# Mutations in a minibinder against a Ruegeria DNA repair methyltransferase

Target, methylated-DNA--[protein]-cysteine S-methyltransferase from Ruegeria: MLSLGTDAFPDRPGLRLQGLDTPLGTMIAACDDQRLHLLEFSDRRALPRQLRRLFRAFDGDIGFGRFPLTDRVERQLADFLEGRTERFDLPLALHGTDFSREVWLALMTLPAGKTISYGDLARRVGRAQSVRAVARANGANQIAIIIPCHRVIAADGALTGYGGGLWRKRWLIEHEARWQSSEGGEV

Starting minibinder, 91 residues: SKRMKLFRIQLPIFLAIQKLEKGGGNMSKEEFKKIKEEAIEVFNRLLKNLNESGEFDKDSEDAKRFKELMEKLVENGMPKEPYEAFKKFVE

Predicted starting complex, target first:
């Protein structure tokens, strides 16, 4: 039930959190009216720190609820996880250092169904000697799935790490490969 | 801060409501949606008022209404542990 007088929703926070249920567990989306600021697994250890950063960035103007963008995020995430699309078309806010943003932008050029090594990612961002720093930036991703940090693996093919747990990383890589290879093969 | 702490205590409650809505129970999907939407509005007002006054007013109309909505949800299958943390915060 909502107040239906002359004002609808008079106390409307500028950043709003919404839980999104997925086959990979519940995710938290944080949107303002223009951009997606966070998409993260509800059980990730880093989530409280990520929320604290957003709380400070929005000067406490944060709460719960939805914007129309939240509906778009939910639909596109469901479409991706159900195999109807491999692409997202959503406006993102990238919170981080210039270096981290470079890494995240490079990640977004990786097509679904492809993986690269941490060394390859480091070379792509012009930092071939800084593989550990690139790996840390990859792991600091705050917009899971849409910024595809799960597509970066060890040179020998080992998954090595993922903030949402290796089972989710494996799921996502397998999901994307199956979708891309549906022309003649099946697992 | 009190506002950040209250916000963080509340997140598990809203996630529990959402999970209950999907799992069913003694209430219809439409009824859960209405209760969830009202709980969000009431809680956002409580956050705004806490930020403005510096203190949580447990006797306000919004605080009483939020308690009513949460108790109704617990009676209809929501786990009470997340709500117990909220109750402790507001004592």
């Amino acid at each position: 039930m909502l107040s239906l007088g002359t004002d609808a929703f008079p106390d409307r926070p500028g950043l709003r959190l919404q839980g999104l249920d997925t086959p990979l567990g519940t995710m938290i989306a944080a949107c303002d009216d223009q951009r997606l600021h966070l998409l993260e697994f509800s059980d990730r250890r880093a989530l409280p720190r990520q929320l604290r950063r957003l709380f400070r960035a929005f000067d406490g103007d944060i709460g719960f609820g939805r914007f129309p963008l939240t509906d778009r995020v939910e639909r596109q995430l469901a479409d991706f996880l159900e195999g109807r699309t491999e692409r997202f078309d959503l406006p993102l806010a990238l919170h981080g250092t210039d270096f981290s943003r470079e890494v995240w932008l490079a990640l977004m050029t990786l097509p679904a169904g492809k993986t690269i090594s941490y060394g390859d990612l480091a070379r792509r961002v012009g930092r071939a000697q800084s593989v550990r720093a690139v790996a840390r930036a990859n792991g600091a991703n705050q917009i899971a799935i849409i910024i595809p940090c799960h597509r970066v693996i060890a040179a020998d093919g080992a998954l090595t790490g993922y903030g949402g747990g290796l089972w989710r990383k494996r799921w996502l890589i397998e999901h994307e490969a199956r979708w891309q290879s549906s022309e003649g093969g099946e697992v | 801060s009190k506002r950040m702490k209250l916000f963080r205590i509340q997140l598990p409650i809203f996630l529990a409501i959402q999970k209950l809505e999907k799992g069913g129970g003694n209430m219809s999907k439409e009824e859960f949606k209405k209760i969830k939407e009202e709980a969000i509005e009431v809680f956002n007002r409580l956050l705004k008022n806490l930020n403005e006054s510096g203190e949580f007013d447990k006797d306000s109309e919004d605080a009483k209404r939020f308690k009513e909505l949460m108790e109704k949800l617990v009676e209809n299958g929501m786990p009470k542990e997340p709500y117990e943390a909220f109750k402790k915060f507001v004592e």

The site centers on a hydrophobic patch of the target, formed by strand residues Leu17 and Ile28, helix residues Leu51 and Phe55, and loop residues Ile62 and Phe64. Around it lie polar side chains, including Asp11, Arg12, Gln18, Asp21 and Asp61, and stretches of exposed backbone. The binder lays its first helix across the patch and its second along the neighboring loops.

All structures and outcomes here are computed, with each mutation judged from a predicted complex and nothing measured. Each mutant is made from the current lead, initially the starting design, and compared with it.

## Arginine 3 to valine

Binder Arg3, near the start of helix 1, rests on target Phe55 and hydrogen bonds to the backbone of target Gly60. Replacing it with valine brings a large predicted gain, and the mutant becomes the current lead.

Val3 keeps the Phe55 contact and gives up the hydrogen bond. Elsewhere, binder Phe14 meets target Gln18, and binder Lys48 loses its salt bridge to target Asp11. A compact nonpolar side chain may suit the Phe55 ring better than a long, charged one.

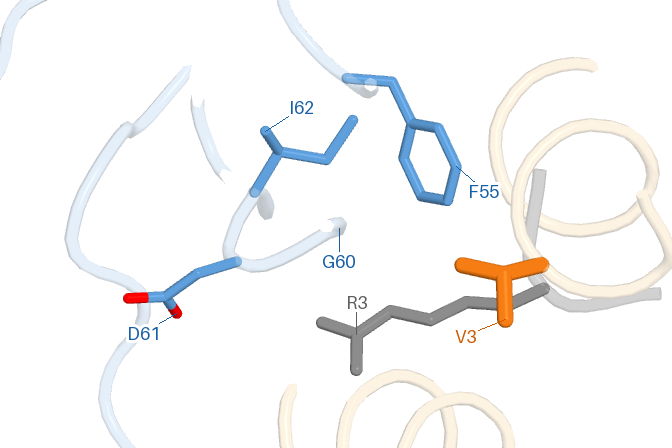
Arginine 3 to valine, with the old side chain in gray, the new one in orange, and target Phe55, Gly60, Asp61 and Ile62 in blue. The close-ups each come from a single predicted structure, whose polar contacts are dashed; the text follows the consensus of the predictions, so the two can differ.

## Glutamate 41 to lysine

This mutation reverses the charge of binder Glu41, which forms a salt bridge from helix 2 to target Arg12. The mutant ranks lower, so glutamate stays.

Lys41 touches target Asp11 without forming a salt bridge, and binder Phe14 loses its contact with target Gln18. The likely cost is trading an ion pair for a positive charge near Arg12.

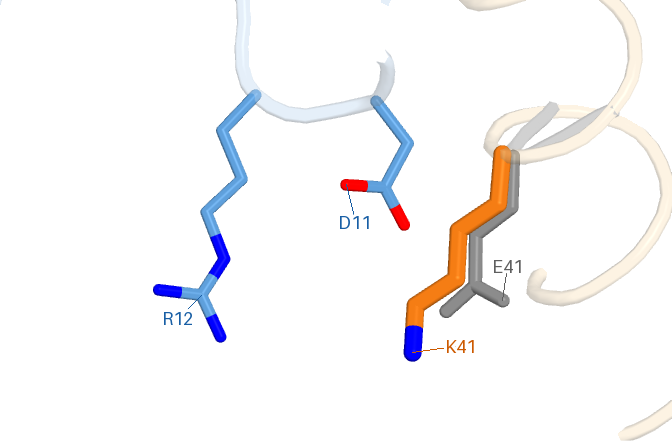
Glutamate 41 to lysine, beside target Asp11 and Arg12.

## Glutamine 18 to isoleucine

In the current lead, binder Gln18 on helix 1 lies against target Gly19, hydrogen bonding to its backbone and to target Gln18 and Asp21. With isoleucine here, computed binding goes down sharply, and the mutation is dropped.

The binder adopts a different pose, in which Ile18 contacts target Gly19 and Ile28. An isoleucine side chain cannot hydrogen bond, so the shift suggests that the glutamine's polar contacts help align the helix on the target strand.

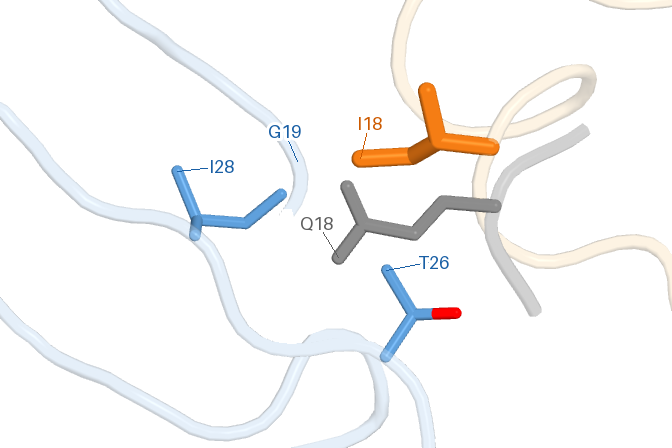
Glutamine 18 to isoleucine, with the old binder overlaid on the new pose near target Gly19, Thr26 and Ile28.

## Leucine 47 to tyrosine

Binder Leu47, on helix 2, only grazes target Ile62 and Gly63. The larger tyrosine is disfavored by the calculation, and leucine is retained.

Tyr47 reaches target Phe55 and Ile62, while binder Phe7 loses a contact with target Leu51. The added ring may crowd the space that helix 1 uses, so that its own contacts come at a neighbor's expense.

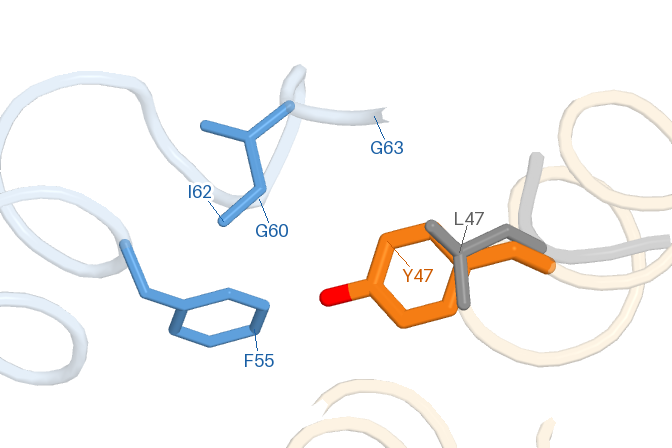
Leucine 47 to tyrosine, with target Phe55, Gly60, Ile62 and Gly63.

## Phenylalanine 14 to histidine and asparagine 51 to arginine

This mutant changes both helices. Binder Phe14 sits against target Gln18 and Phe64, while binder Asn51 touches target Gly60 and hydrogen bonds to the backbone of target Asp59. The double mutant is predicted to bind more tightly, and both mutations carry forward.

His14 stays on Phe64 and adds a hydrogen bond to the backbone of target Gly19. Arg51 lies along target Gly60 and Asp61, forming a salt bridge with the latter. Binder Arg8 loses contact with target Pro48. Either new polar interaction could contribute, but the comparison cannot separate the two mutations.

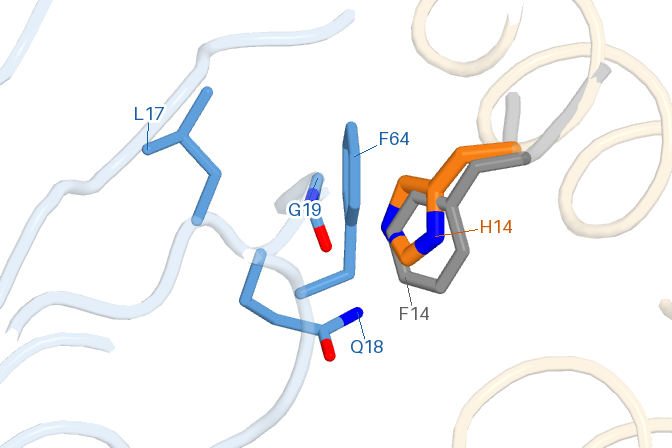
Phenylalanine 14 to histidine, with target Leu17, Gln18, Gly19 and Phe64.

## Histidine 14 to threonine

Binder His14 now spans target Phe64 and the Gly19 backbone. Shortening it to threonine gives a predicted loss, and the current lead is unchanged.

Thr14 still touches Phe64 but makes no bond to Gly19, and the hydrogen bond between binder Gln18 and target Gln18 also disappears. A short, beta-branched residue probably fills this space less well and may unsettle the contacts one helical turn away.

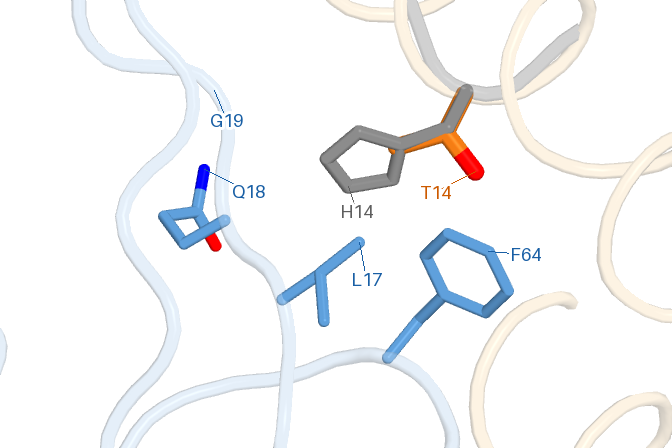
Histidine 14 to threonine, near target Leu17, Gln18, Gly19 and Phe64.

## Methionine 4 to isoleucine and lysine 22 to glutamate

These mutations lie at opposite ends of helix 1. Binder Met4 rests on target Arg52 and Phe55, and binder Lys22 forms a salt bridge with target Asp21. The double mutant is predicted to bind more weakly, and neither change is kept.

Ile4 has the same partners as the methionine, whereas Glu22 puts a negative charge close to Asp21. Repulsion is the more obvious explanation, though a cost from isoleucine cannot be excluded.

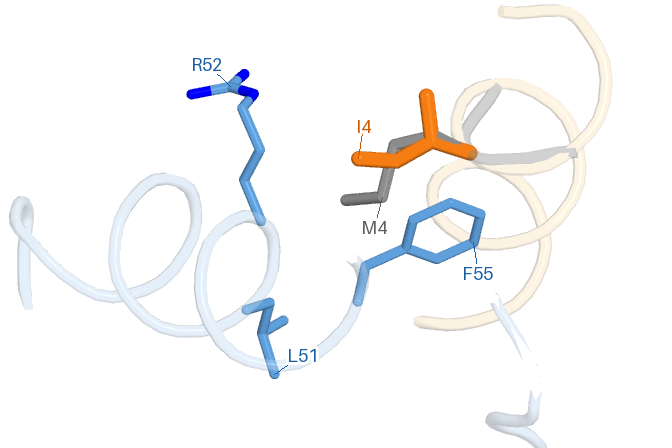
Methionine 4 to isoleucine, beside target Leu51, Arg52 and Phe55.

## Asparagine 44 to isoleucine

Binder Asn44, on helix 2, touches target Pro13 and hydrogen bonds to the backbone of target Phe64. The isoleucine mutant ranks far lower and is set aside.

The calculation cannot place this binder reliably, so there are no new contacts to interpret. The asparagine's bond plausibly anchors helix 2, and a nonpolar replacement would leave that backbone group without its partner.

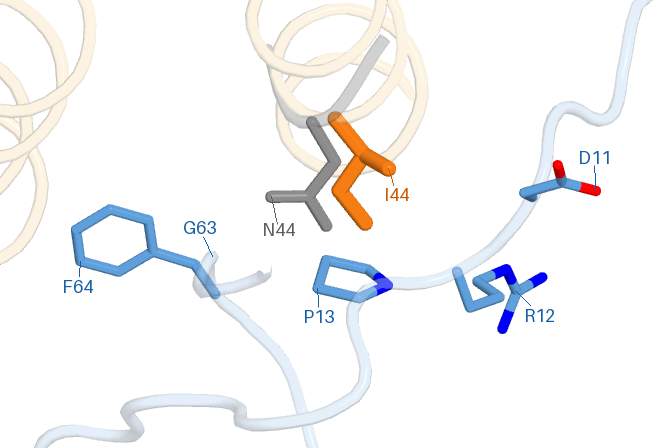
Asparagine 44 to isoleucine, with the mutant overlaid on the earlier pose near target Asp11, Arg12, Pro13, Gly63 and Phe64.

## Phenylalanine 7 to leucine

Binder Phe7 points from helix 1 into the hydrophobic patch, meeting target Leu17, Ile62, Gly63 and Phe64. With leucine in its place, computed binding goes up, and this mutant becomes the current lead.

Leu7 contacts only Ile62 and Phe64, and binder Arg51 gains a hydrogen bond to the backbone of target Asp59. The smaller side chain may fit more comfortably and let the binder settle against the loop, even though it touches less of the target.

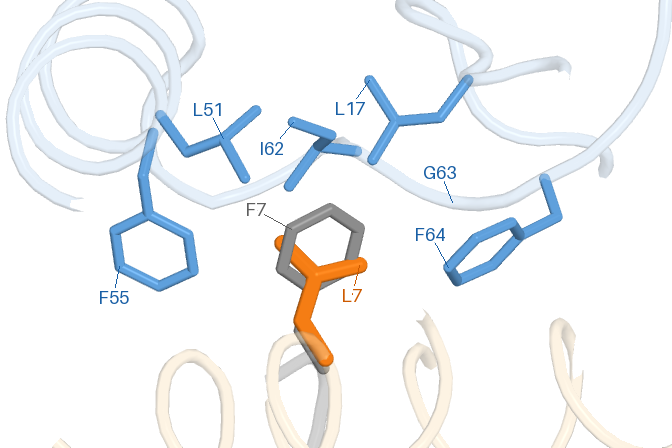
Phenylalanine 7 to leucine, among target Leu17, Leu51, Phe55, Ile62, Gly63 and Phe64.

## Histidine 14 to methionine

In the current lead, binder His14 contacts target Gln18 and Phe64 and bonds to the Gly19 backbone. Methionine ranks about the same, so histidine stays.

Met14 retains only the Phe64 contact. Binder Leu47 now reaches Phe64 too, and binder Arg51 moves its backbone hydrogen bond from target Asp59 to Gly60. The bond from position 14 to Gly19 thus looks dispensable, and threonine's loss more likely reflects its size or shape.

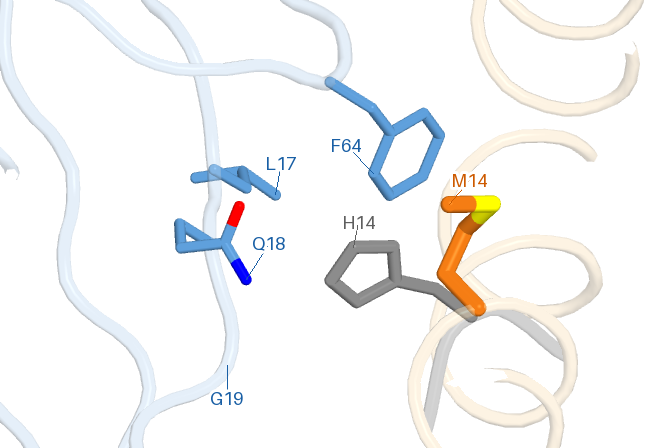
Histidine 14 to methionine, with target Leu17, Gln18, Gly19 and Phe64.

## Leucine 15 to arginine

Binder Leu15, on helix 1, makes a hydrophobic contact with target Ile28. The calculation disfavors arginine here, and leucine remains.

Arg15 leaves Ile28 for target Thr26 and Ser42, and binder Arg51 again switches from the Asp59 backbone to that of Gly60. The mutation appears to give up a well-matched nonpolar contact without finding an acidic partner for the new charge.

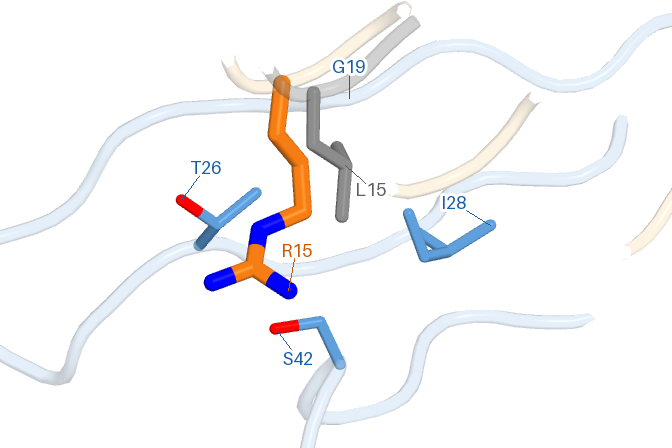
Leucine 15 to arginine, near target Gly19, Thr26, Ile28 and Ser42.

## Leucine 11 to valine

Binder Leu11, midway along helix 1, touches target Ile28 and Phe64. Trimming it to valine leaves computed binding essentially unchanged, and the current lead keeps leucine.

Val11 holds on to Phe64 but no longer reaches Ile28. That contact seems to matter little from this position, perhaps because binder Leu15 also covers Ile28.

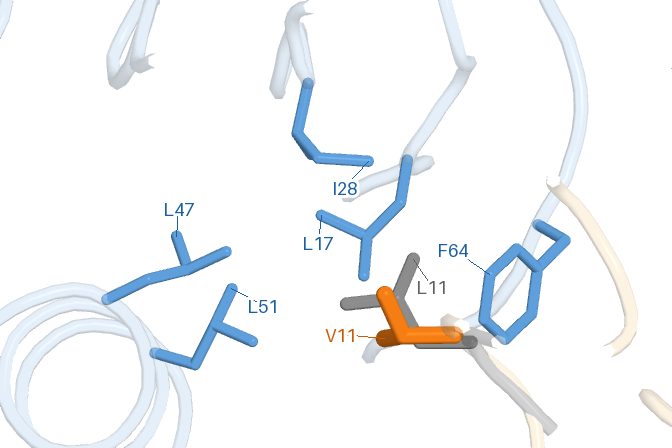
Leucine 11 to valine, with the target's Leu17, Ile28, Leu47, Leu51 and Phe64.

## Leucine 7 to arginine

Binder Leu7 sits against target Ile62 and Phe64. Substituting arginine produces a large predicted loss, and the mutation is discarded.

No dependable pose emerges for this mutant. The probable difficulty is that a charged group would have to shed its water to enter the hydrophobic center of the site.

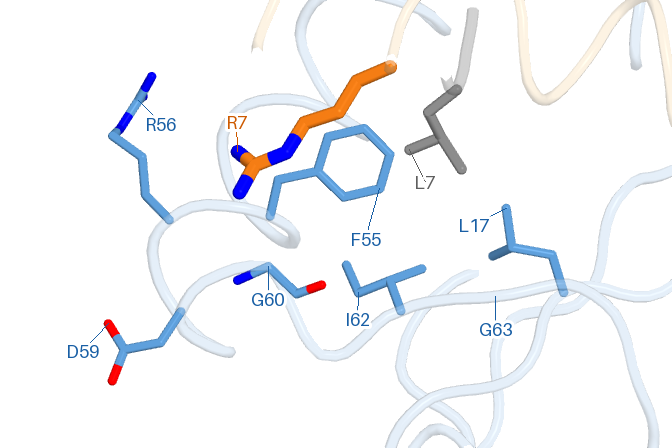
Leucine 7 to arginine, with target Leu17, Phe55, Arg56, Asp59, Gly60, Ile62 and Gly63.

## Phenylalanine 43 to alanine

Binder Phe43, on helix 2, leans on target Phe64, and alanine removes its ring entirely. The mutant is favored by the calculation and becomes the current lead.

Ala43 hardly reaches Phe64, but binder Leu47 now rests against it. Binder Arg51 bonds to the backbone of target Gly60 in place of Asp59, and binder His14 loses its bond to target Gly19. Several binder side chains surround Phe64, so removing a bulky one may relieve crowding and let helix 2 sit more closely.

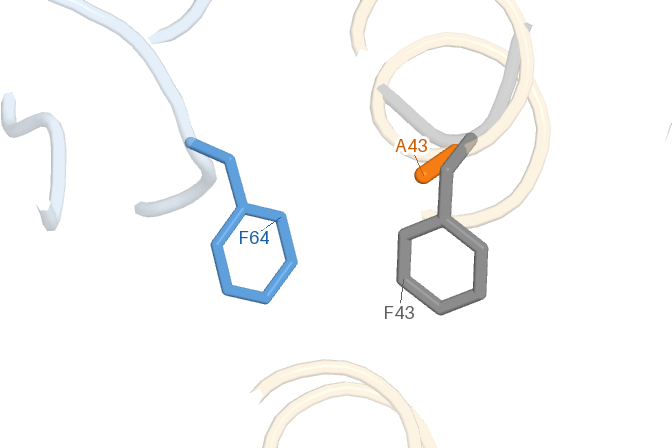
Phenylalanine 43 to alanine, beside target Phe64.

## Leucine 7 to isoleucine

Binder Leu7, still against target Ile62 and Phe64, is exchanged for its isomer. There is no clear predicted gain or loss, and leucine is kept.

Ile7 retains Ile62 and trades Phe64 for target Phe55. Taken with phenylalanine and arginine, this suggests that moderate size and nonpolar character matter more here than the exact branching.

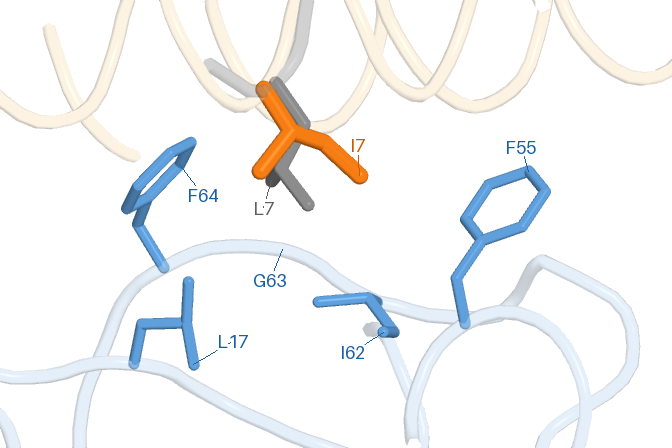
Leucine 7 to isoleucine, among target Leu17, Phe55, Ile62, Gly63 and Phe64.

## Glutamine 10 to leucine

Binder Gln10, on helix 1, also borders target Phe64. The leucine mutant ranks roughly level with the current lead and is not carried forward.

Leu10 makes the same contact, and binder His14 regains its hydrogen bond to the backbone of target Gly19. Position 10 appears to accept either a polar or a nonpolar side chain of this size.

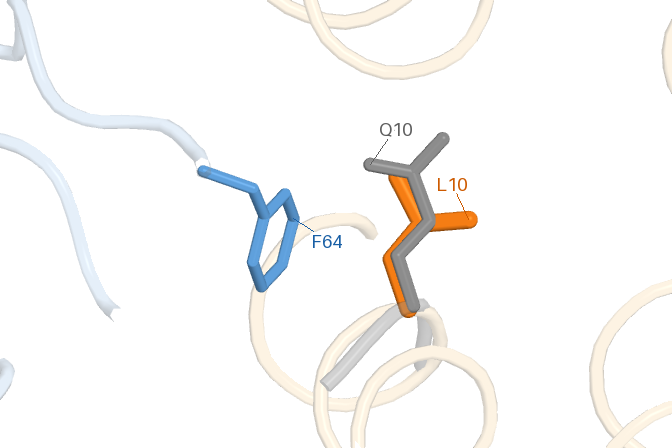
Glutamine 10 to leucine, next to target Phe64.

## The final design

The best design of the series is the lead established by phenylalanine 43 to alanine. It also carries arginine 3 to valine, phenylalanine 7 to leucine, phenylalanine 14 to histidine and asparagine 51 to arginine. It ranks far higher than the start, and its interface is predicted with confidence.

Final sequence: SKVMKLLRIQLPIHLAIQKLEKGGGNMSKEEFKKIKEEAIEVANRLLKNLRESGEFDKDSEDAKRFKELMEKLVENGMPKEPYEAFKKFVE

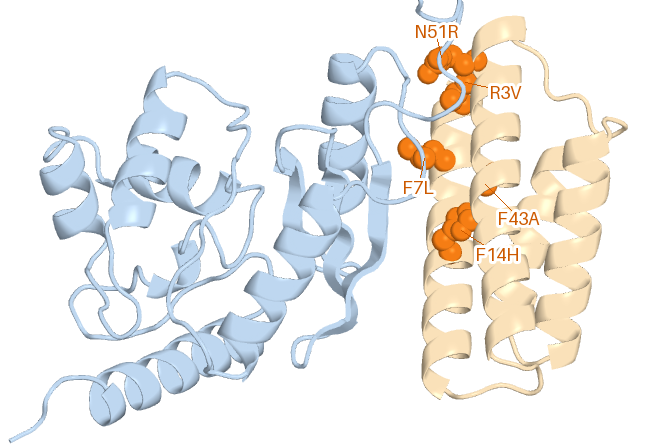
The whole final complex, with the target in pale blue, the binder in pale orange, and side chains that differ from the start as orange spheres.

## What this target wants from a binder

The predictions favor modestly sized nonpolar side chains over the hydrophobic patch: valine at binder position 3 against target Phe55, leucine or isoleucine at 7 against target Ile62, and leucine at 15 against target Ile28. On helix 2, they prefer alanine at 43 and leucine at 47 to the aromatic alternatives. Other positions around target Phe64 are more tolerant, accepting glutamine or leucine at 10, leucine or valine at 11, and histidine or methionine at 14.

Flanking the patch, the predictions strongly favor binder Gln18 and Asn44, whose amides hydrogen bond to the target backbone at Gly19 and Phe64. At the rim they favor complementary charge, most clearly binder Glu41 opposite target Arg12. Binder Lys22 near target Asp21 and binder Arg51 near target Asp61 fit the same pattern, although each is tested only alongside another mutation.

The largest predicted losses come from replacing either amide with isoleucine or putting arginine at position 7. The calculation also argues against threonine at 14, arginine at 15, aromatic bulk at 7, 43 or 47, and like charges facing each other at positions 41 and probably 22.